Shaping a minibinder for a Streptomyces HxlR-family regulator

The starting design is a 92-residue minibinder with three helices, set against a mostly helical face of an HxlR-family transcriptional regulator from Streptomyces. Every structure and outcome here is a model's prediction, not an experimental finding.

Target: MLLAHGQAAVHRQDLETLDLVGDKWSMLVIGALAVGDARCSDLDTTIPAISRRMLTLTLKRLQRSGLVDRTAYAEVPPRVEYSLTGLGASLLSAIEPLAAWSAEQRTEIRRHQDAYDMSATRST

Starting binder: SDDDDDLYEQVVDKLEKRVEKMKNPEKKARAQERIKTFREVIAEAKEARRRRGRRAREEEESELLLLALLDLLIFLAPIIRDDDDDDDDDDD

Modelled complex:
Amino acid sequence: MLLAHGQAAVHRQDLETLDLVGDKWSMLVIGALAVGDARCSDLDTTIPAISRRMLTLTLKRLQRSGLVDRTAYAEVPPRVEYSLTGLGASLLSAIEPLAAWSAEQRTEIRRHQDAYDMSATRST
Amino acid sequence: SDDDDDLYEQVVDKLEKRVEKMKNPEKKARAQERIKTFREVIAEAKEARRRRGRRAREEEESELLLLALLDLLIFLAPIIRDDDDDDDDDDD
């Protein structure tokens, strides 16, 4: 991606990926679907603070990017399920080292922050 | 914010109910222990916030808690899905 140009180019898709990973609702939906396929009502129950409108928008965004599949069963009433795609699972695999690192190093990071804050207070 | 801590706890509450339905007792116990560890992380974050008295770092703590929750979900996903799939091995 990056070339030996005087100006490093960031692809539009790279920015969309970073925006996605930074979106709390998208990551929670992806994580929930990693555990199991779900109907929209199941996701509402699992992520209770998300509005139905925001959930619908999030699922459409994830489906548009190929991270989530929507399957409609011709039943009465109709049943719709969402599932994580292979691409969606690969995104979680790419994030897993960061998530694991963050969880493992959390105490050490806090210790450094506390020490810095104590030192900054004494500088006044 | 305080709302995000409640959100993550509610997600874990639902996940814990799913884990209670697991068939394999060893997988179930592993999943329950990891959930317990995550709840301790939330409790520590709440205590740290109270001791500081400042709200400037709440957004950063919420993002770290989200990453911890994702780590839990990534860990549990294959375990829960394997438990659902083990029926094929029981035919023998």

The binder's third helix lays L66, L70, L73, I74 and A77 across a largely nonpolar target surface that includes M27, L28, G31, V35 and L92. Its first helix runs past target K24 and T46, while its second approaches target R106 and R110. Swaps always name binder residues, and each design is compared with the parent sequence, the best one so far.

What does Y8->N do in the first helix? The design is predicted to bind far worse. The tyrosine only grazes target K24 and L28, yet with asparagine the binder has no reliable placement. Such light contacts don't explain the loss; perhaps the ring supports the binder's own fold.

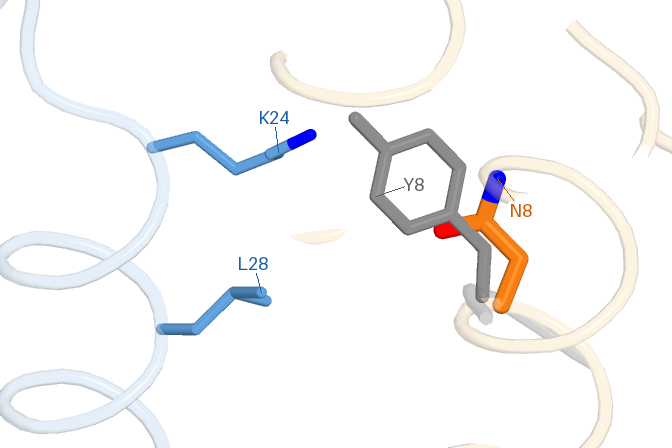
Y8->N is overlaid on the parent's pose near target K24 and L28, with the old side chain gray, the new one orange and target residues blue. In every panel, a dashed line is a polar contact in that particular model; some don't hold up in repeat predictions, and the text doesn't count them.

How about Y8->E + L65->N + L66->D? This is a much poorer predicted binder, with no dependable pose. Binder L66 normally rests against target K24 and L28, while L65 has no steady partner. Burying aspartate beside a leucine is plausibly costly, but losing Y8 could also be responsible.

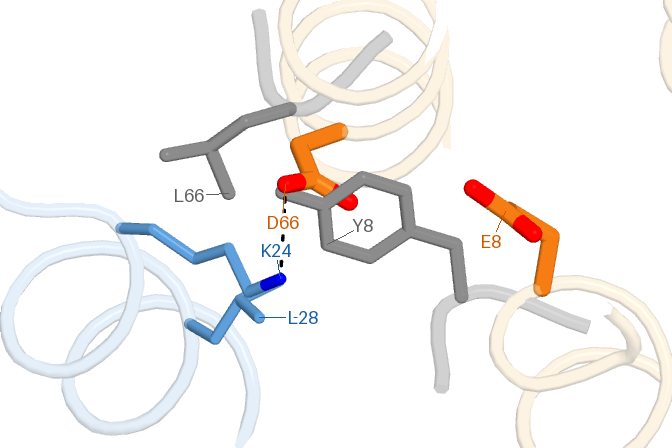
L66->D and Y8->E are shown with target K24 and L28.

Where does V11->A + K14->R + A77->E lead? It is predicted to bind much worse, and its position becomes uncertain. In the parent sequence, V11 meets target T46, K14 meets T45 and T46, and A77 nestles against A34 and V35. That last, nonpolar spot may reject glutamate, though no swap is isolated.

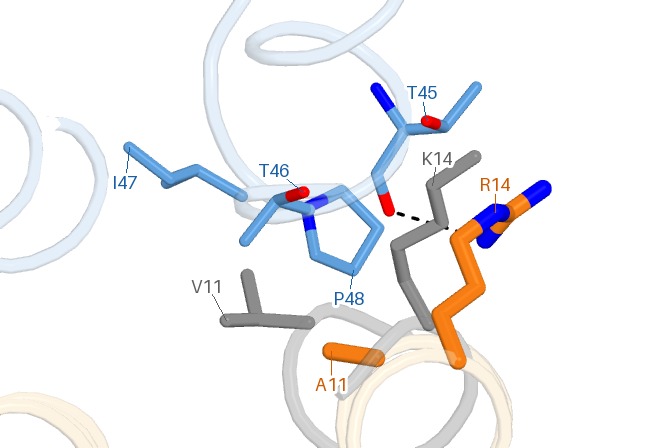
K14->R and V11->A appear beside target T45, T46, I47 and P48.

What follows from L69->Y alone? Predicted binding is far worse. Tyrosine presses on target L28, which leucine only brushes, but binder L7 loses L28, K14 loses T46 and L66 loses K24. The larger ring seems to gain its contact by displacing others.

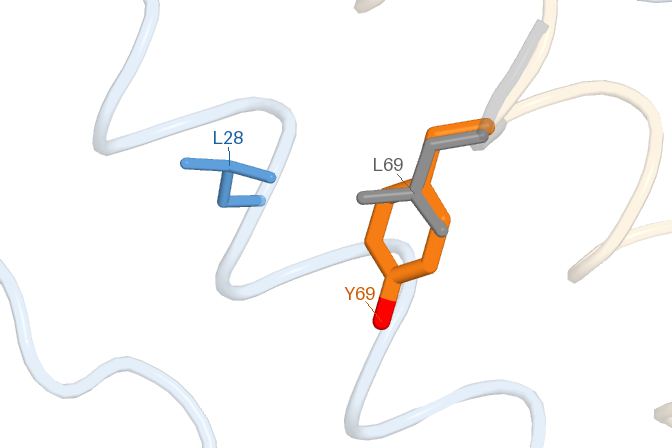
L69->Y is drawn with target L28.

And if the swap is K14->Q? The design is predicted to bind better and becomes the parent sequence. Glutamine keeps lysine's contacts with target T45 and T46 and adds P48, while binder V11 shifts from target T46 to I47. A neutral amide may suit this uncharged patch better than a positive charge does.

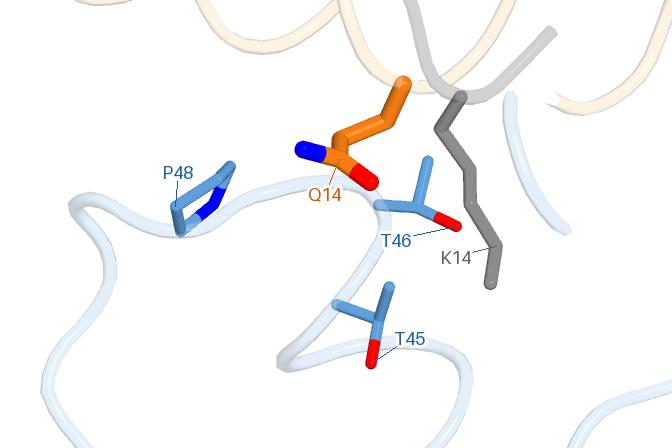
K14->Q sits beside target T45, T46 and P48.

How does Q10->H + E44->G + L67->N + L69->F fare? It is a far poorer predicted binder and cannot be placed with confidence. In the parent sequence, Q10 touches target P48, E44 pairs with R110, L67 meets L98 and S102, and L69 now leans on L28. Any of these could matter, and glycine and asparagine also tend to weaken helices.

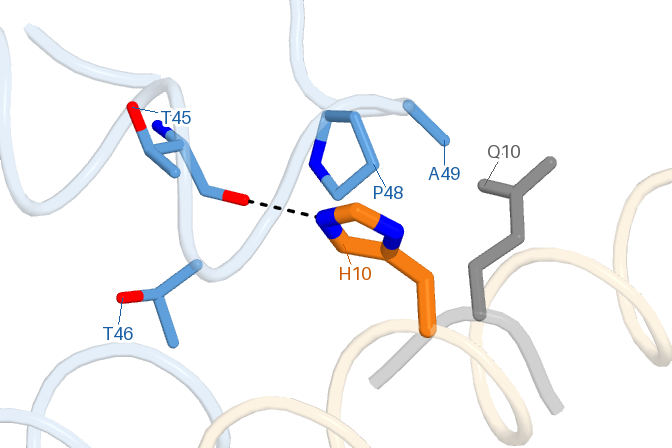
Q10->H is shown with target T45, T46, P48 and A49.

What happens with just L67->G? This design is predicted to bind much worse. Leucine's contacts with target L98 and S102 give way to a faint touch on A99, and binder R81 slips off target V35 and G36. Removing the side chain probably leaves a gap and loosens the third helix.

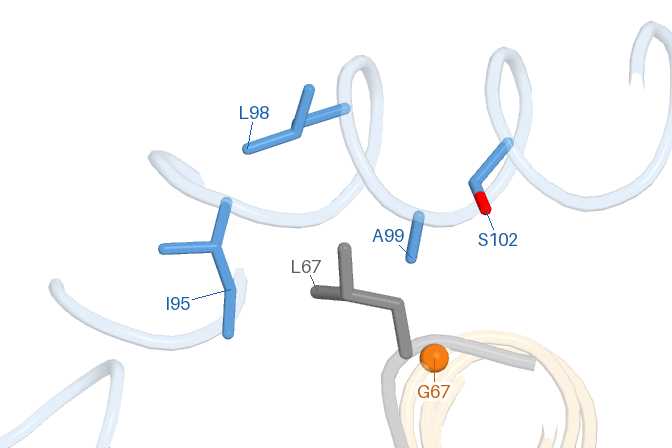
L67->G appears among target I95, L98, A99 and S102.

What comes of V11->I + I42->V + L64->Y? Predicted binding is about the same, so the parent sequence stays. Isoleucine adds target L28 and T46 to valine's contact with I47, position 42 has no steady partner, and tyrosine only skims target S102 and I109. Extra contact need not bring a gain.

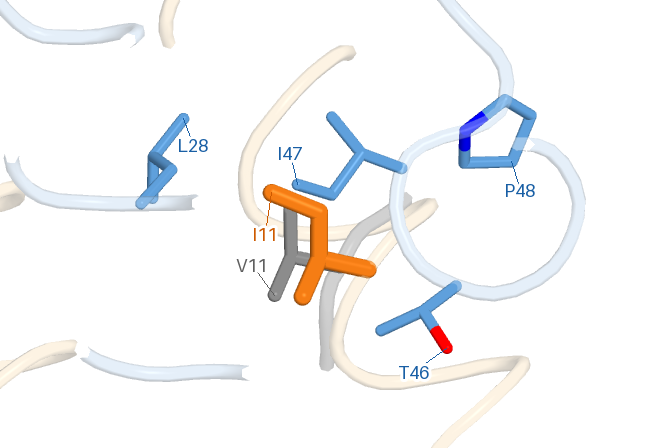
V11->I is drawn with target L28, T46, I47 and P48.

What would you expect of Q14->M + R52->H + L66->W + A77->Y? It is predicted to bind far worse, with no trustworthy pose. The swaps remove the glutamine beside target P48 and an arginine paired with target D114 and D117. They also put large rings where smaller residues meet target L28 and V35, so crowding is one possible cause.

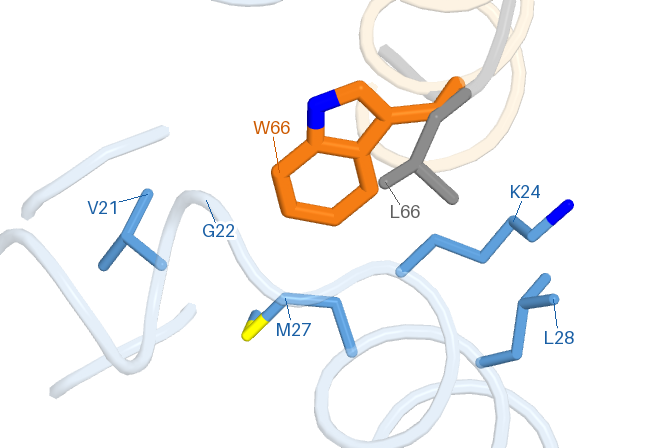
L66->W is shown near target V21, G22, K24, M27 and L28.

How does L70->F compare? It is a poorer predicted binder. Phenylalanine keeps leucine's contact with target M27 and also reaches L92 and I95. The contacts don't account for the decline, although a rigid ring may fit this hydrophobic spot less comfortably.

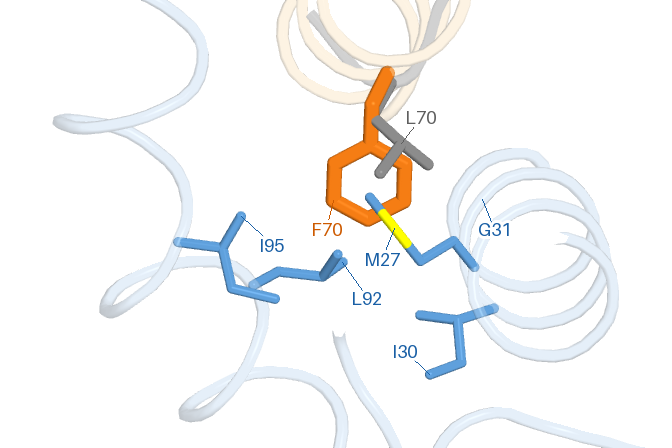
L70->F lies among target M27, I30, G31, L92 and I95.

What about Q14->K + R34->K + L73->M? The prediction hardly moves, and the swaps are not kept. Lysine at 14 gives up target P48, position 34 makes no lasting contact, and methionine adds target A32 to G31. Either the other swaps offset losing glutamine, or its advantage depends on context.

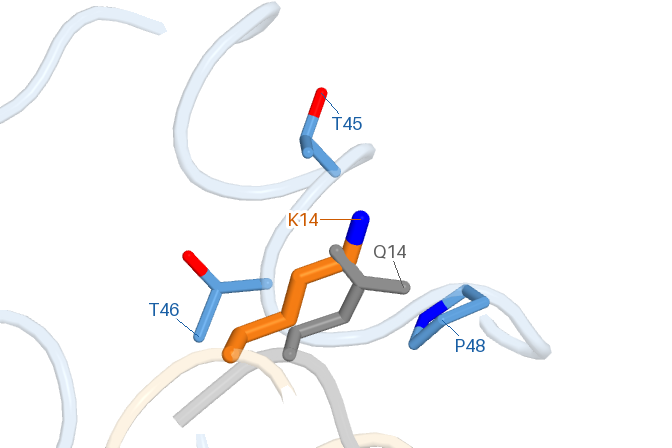
Q14->K appears with target T45, T46 and P48.

What does L64->Y + A68->Q + D71->R do along the third helix? It gives a better predicted binder, and all three swaps enter the parent sequence. Tyrosine lies against target S102, A103 and R106, where leucine only grazed S102. Glutamine, replacing an unengaged alanine, hydrogen-bonds to the backbone of target A99. Arginine keeps aspartate's contact with A99, adds A100 and forms a salt bridge with target E96. Since L64->Y brought no gain in earlier company, the new polar pairings may be what helps, though neither is tested alone.

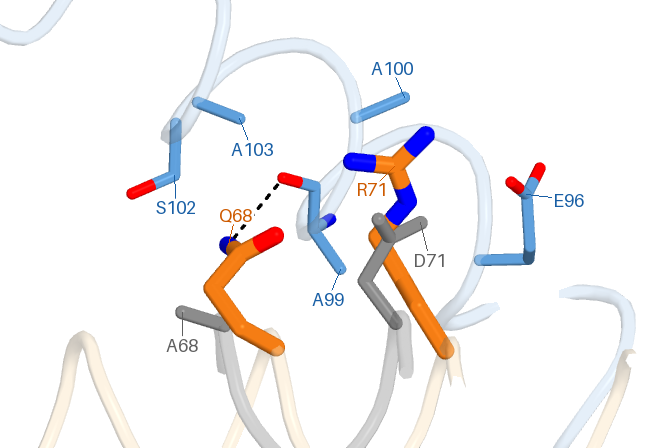
D71->R and A68->Q are shown with target E96, A99, A100, S102 and A103.

How does V11->I behave by itself? It is predicted to bind about as well, and valine stays. Isoleucine holds target I47 and gains L28, but binder L69 loses L28 and A77 loses V35, which looks like an even trade.

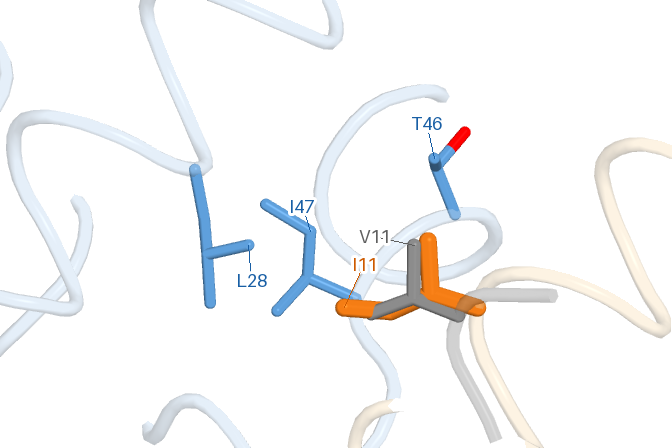
V11->I sits near target L28, T46 and I47.

And V11->I + Y64->F + L73->M? Predicted binding is essentially unchanged, leaving the parent sequence in place. Isoleucine again reaches further, while methionine matches leucine's contacts with target G31 and V35. Phenylalanine covers target S102, A103 and R106 as tyrosine does, suggesting that the hydroxyl is dispensable.

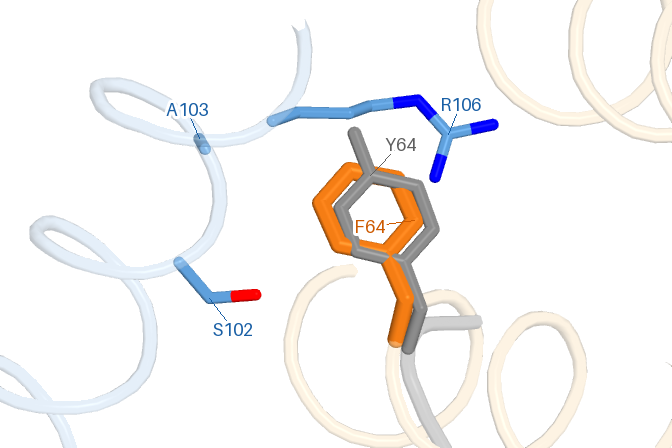
Y64->F is drawn beside target S102, A103 and R106.

Where does E44->W + Y64->L + L67->G + A77->Y land? It is a much poorer predicted binder, lacking any convincing placement. Gone are the glutamate paired with target R106 and the ring beside it, and a bulky residue replaces the alanine facing target A34 and V35. L67->G, here beside target A99, was already damaging alone and may suffice.

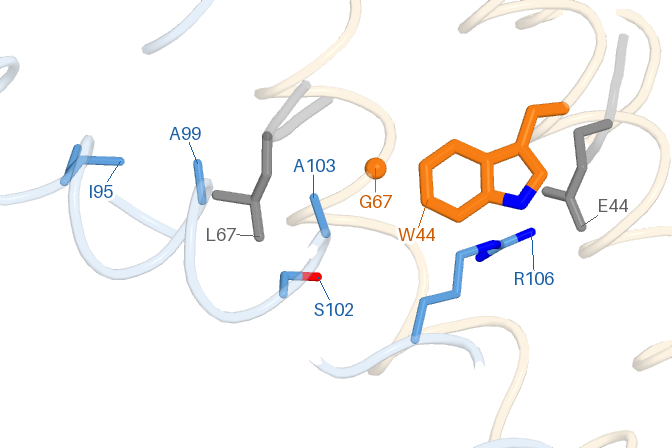
E44->W and L67->G are overlaid on the parent's pose near target I95, A99, S102, A103 and R106.

What results from E44->D + A48->Y + R57->V + L73->M? This design is predicted to bind better and takes over as the parent sequence. The salt bridge from position 44 moves from target R106 to R110. Where alanine hardly reached the target, tyrosine rests on R110 and D114 and hydrogen-bonds to the latter. Binder R52 leaves the like-charged target R110 and pairs with D117. Position 57 has no steady partner before or after, and position 73 keeps its contacts, so better charge matching along the second helix is a plausible but unproven explanation.

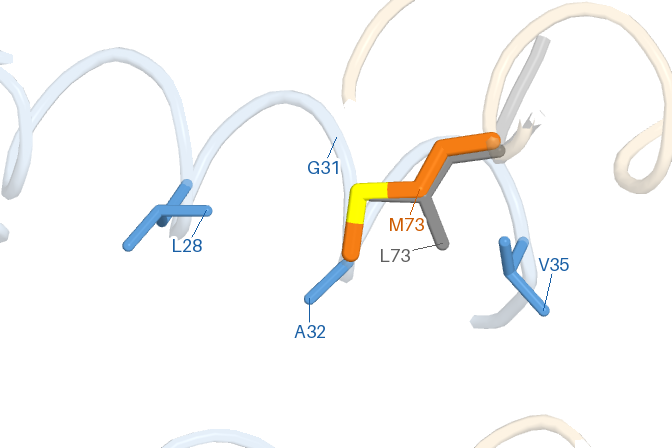
L73->M appears with target L28, G31, A32 and V35.

How does R52->S + L70->W + R81->W turn out? It is predicted to bind worse. Serine loses the salt bridges to target D114 and D117, and tryptophan at 81 loses the one to D37, along with a hydrogen bond to the target's L33 backbone. Tryptophan at 70 reaches beyond target M27 to L92 and I95, as phenylalanine did. Lost charge pairs and added bulk may both contribute.

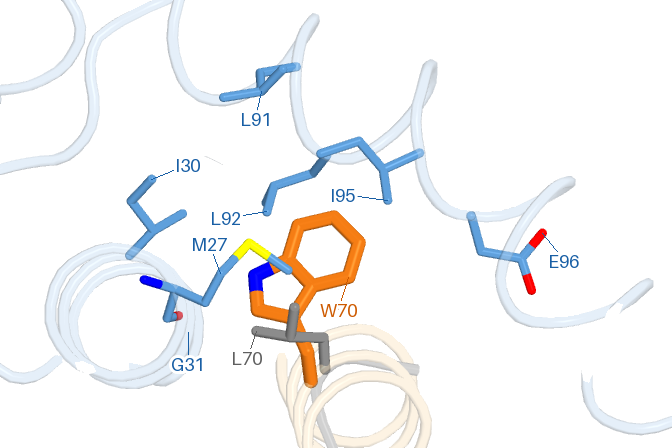
L70->W is shown among target M27, I30, G31, L91, L92, I95 and E96.

What is the effect of E20->D? It is a comparable predicted binder and is not carried forward. Neither acid makes steady contact with the target, so shortening the side chain probably leaves the interface alone.

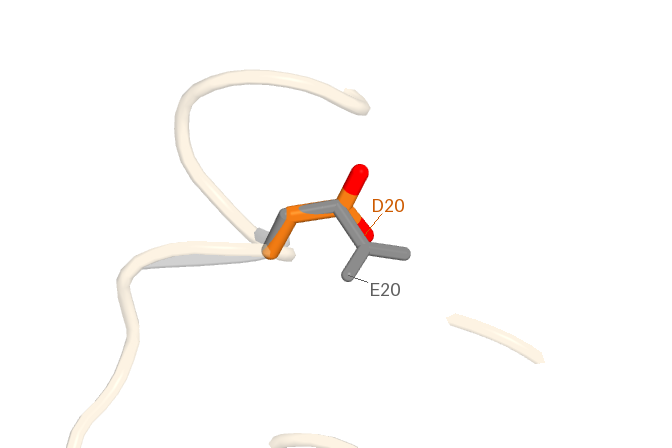
E20->D is shown with no target residue close enough to draw.

What does I42->V do on its own? Predicted binding stays about level, and isoleucine remains. Neither residue engages the target consistently, and the binder appears to tolerate losing a methyl group here.

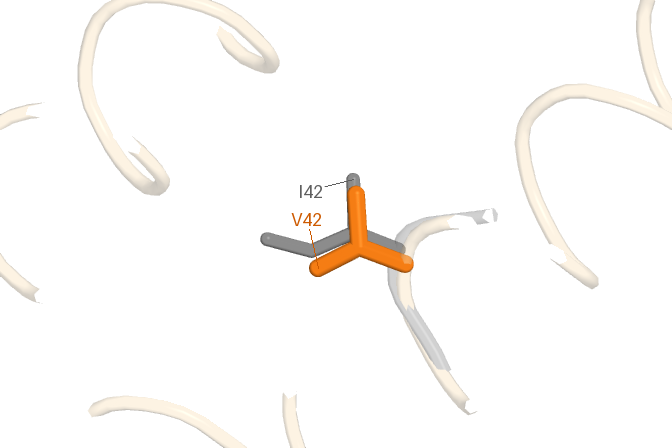
I42->V is drawn without target residues, as none lies near enough.

The best design overall carries K14->Q + E44->D + A48->Y + R57->V + L64->Y + A68->Q + D71->R + L73->M. It is predicted to bind far better than the start, with a confidently modelled interface.

Final binder: SDDDDDLYEQVVDQLEKRVEKMKNPEKKARAQERIKTFREVIADAKEYRRRRGRRAVEEEESEYLLLQLLRLMIFLAPIIRDDDDDDDDDDD

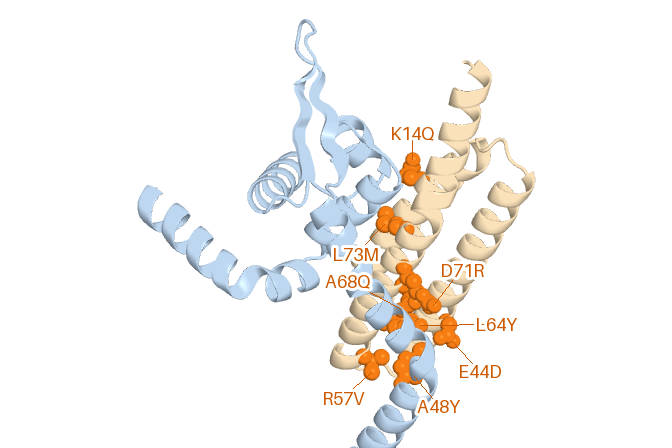
The final complex shows the target in pale blue and the binder in pale orange, with side chains that differ from the start as orange spheres.

So what does this target want? The predictions favor an aliphatic center on the binder's third helix: leucines at 66, 67, 69 and 70 against target M27, L28 and A99, leucine or methionine at 73, and the retained I74 and small A77. On the first helix, they favor keeping Y8 and placing neutral glutamine at 14, beside target T45 and T46.

Around that center, the favored designs put an aromatic ring at 64 near target R106, tyrosine at 48 against target D114, and a hydrogen-bonding glutamine at 68. Their charges complement the target's, with an acid at 44 facing R110, and arginines at 52 facing D114 and D117, at 71 facing E96 and at 81 facing D37. Support for these outer positions comes from grouped swaps. The predictions argue against aromatic rings at 69 or 70 and glycine at 67 and, less directly, against charge or bulk at 66 and 77.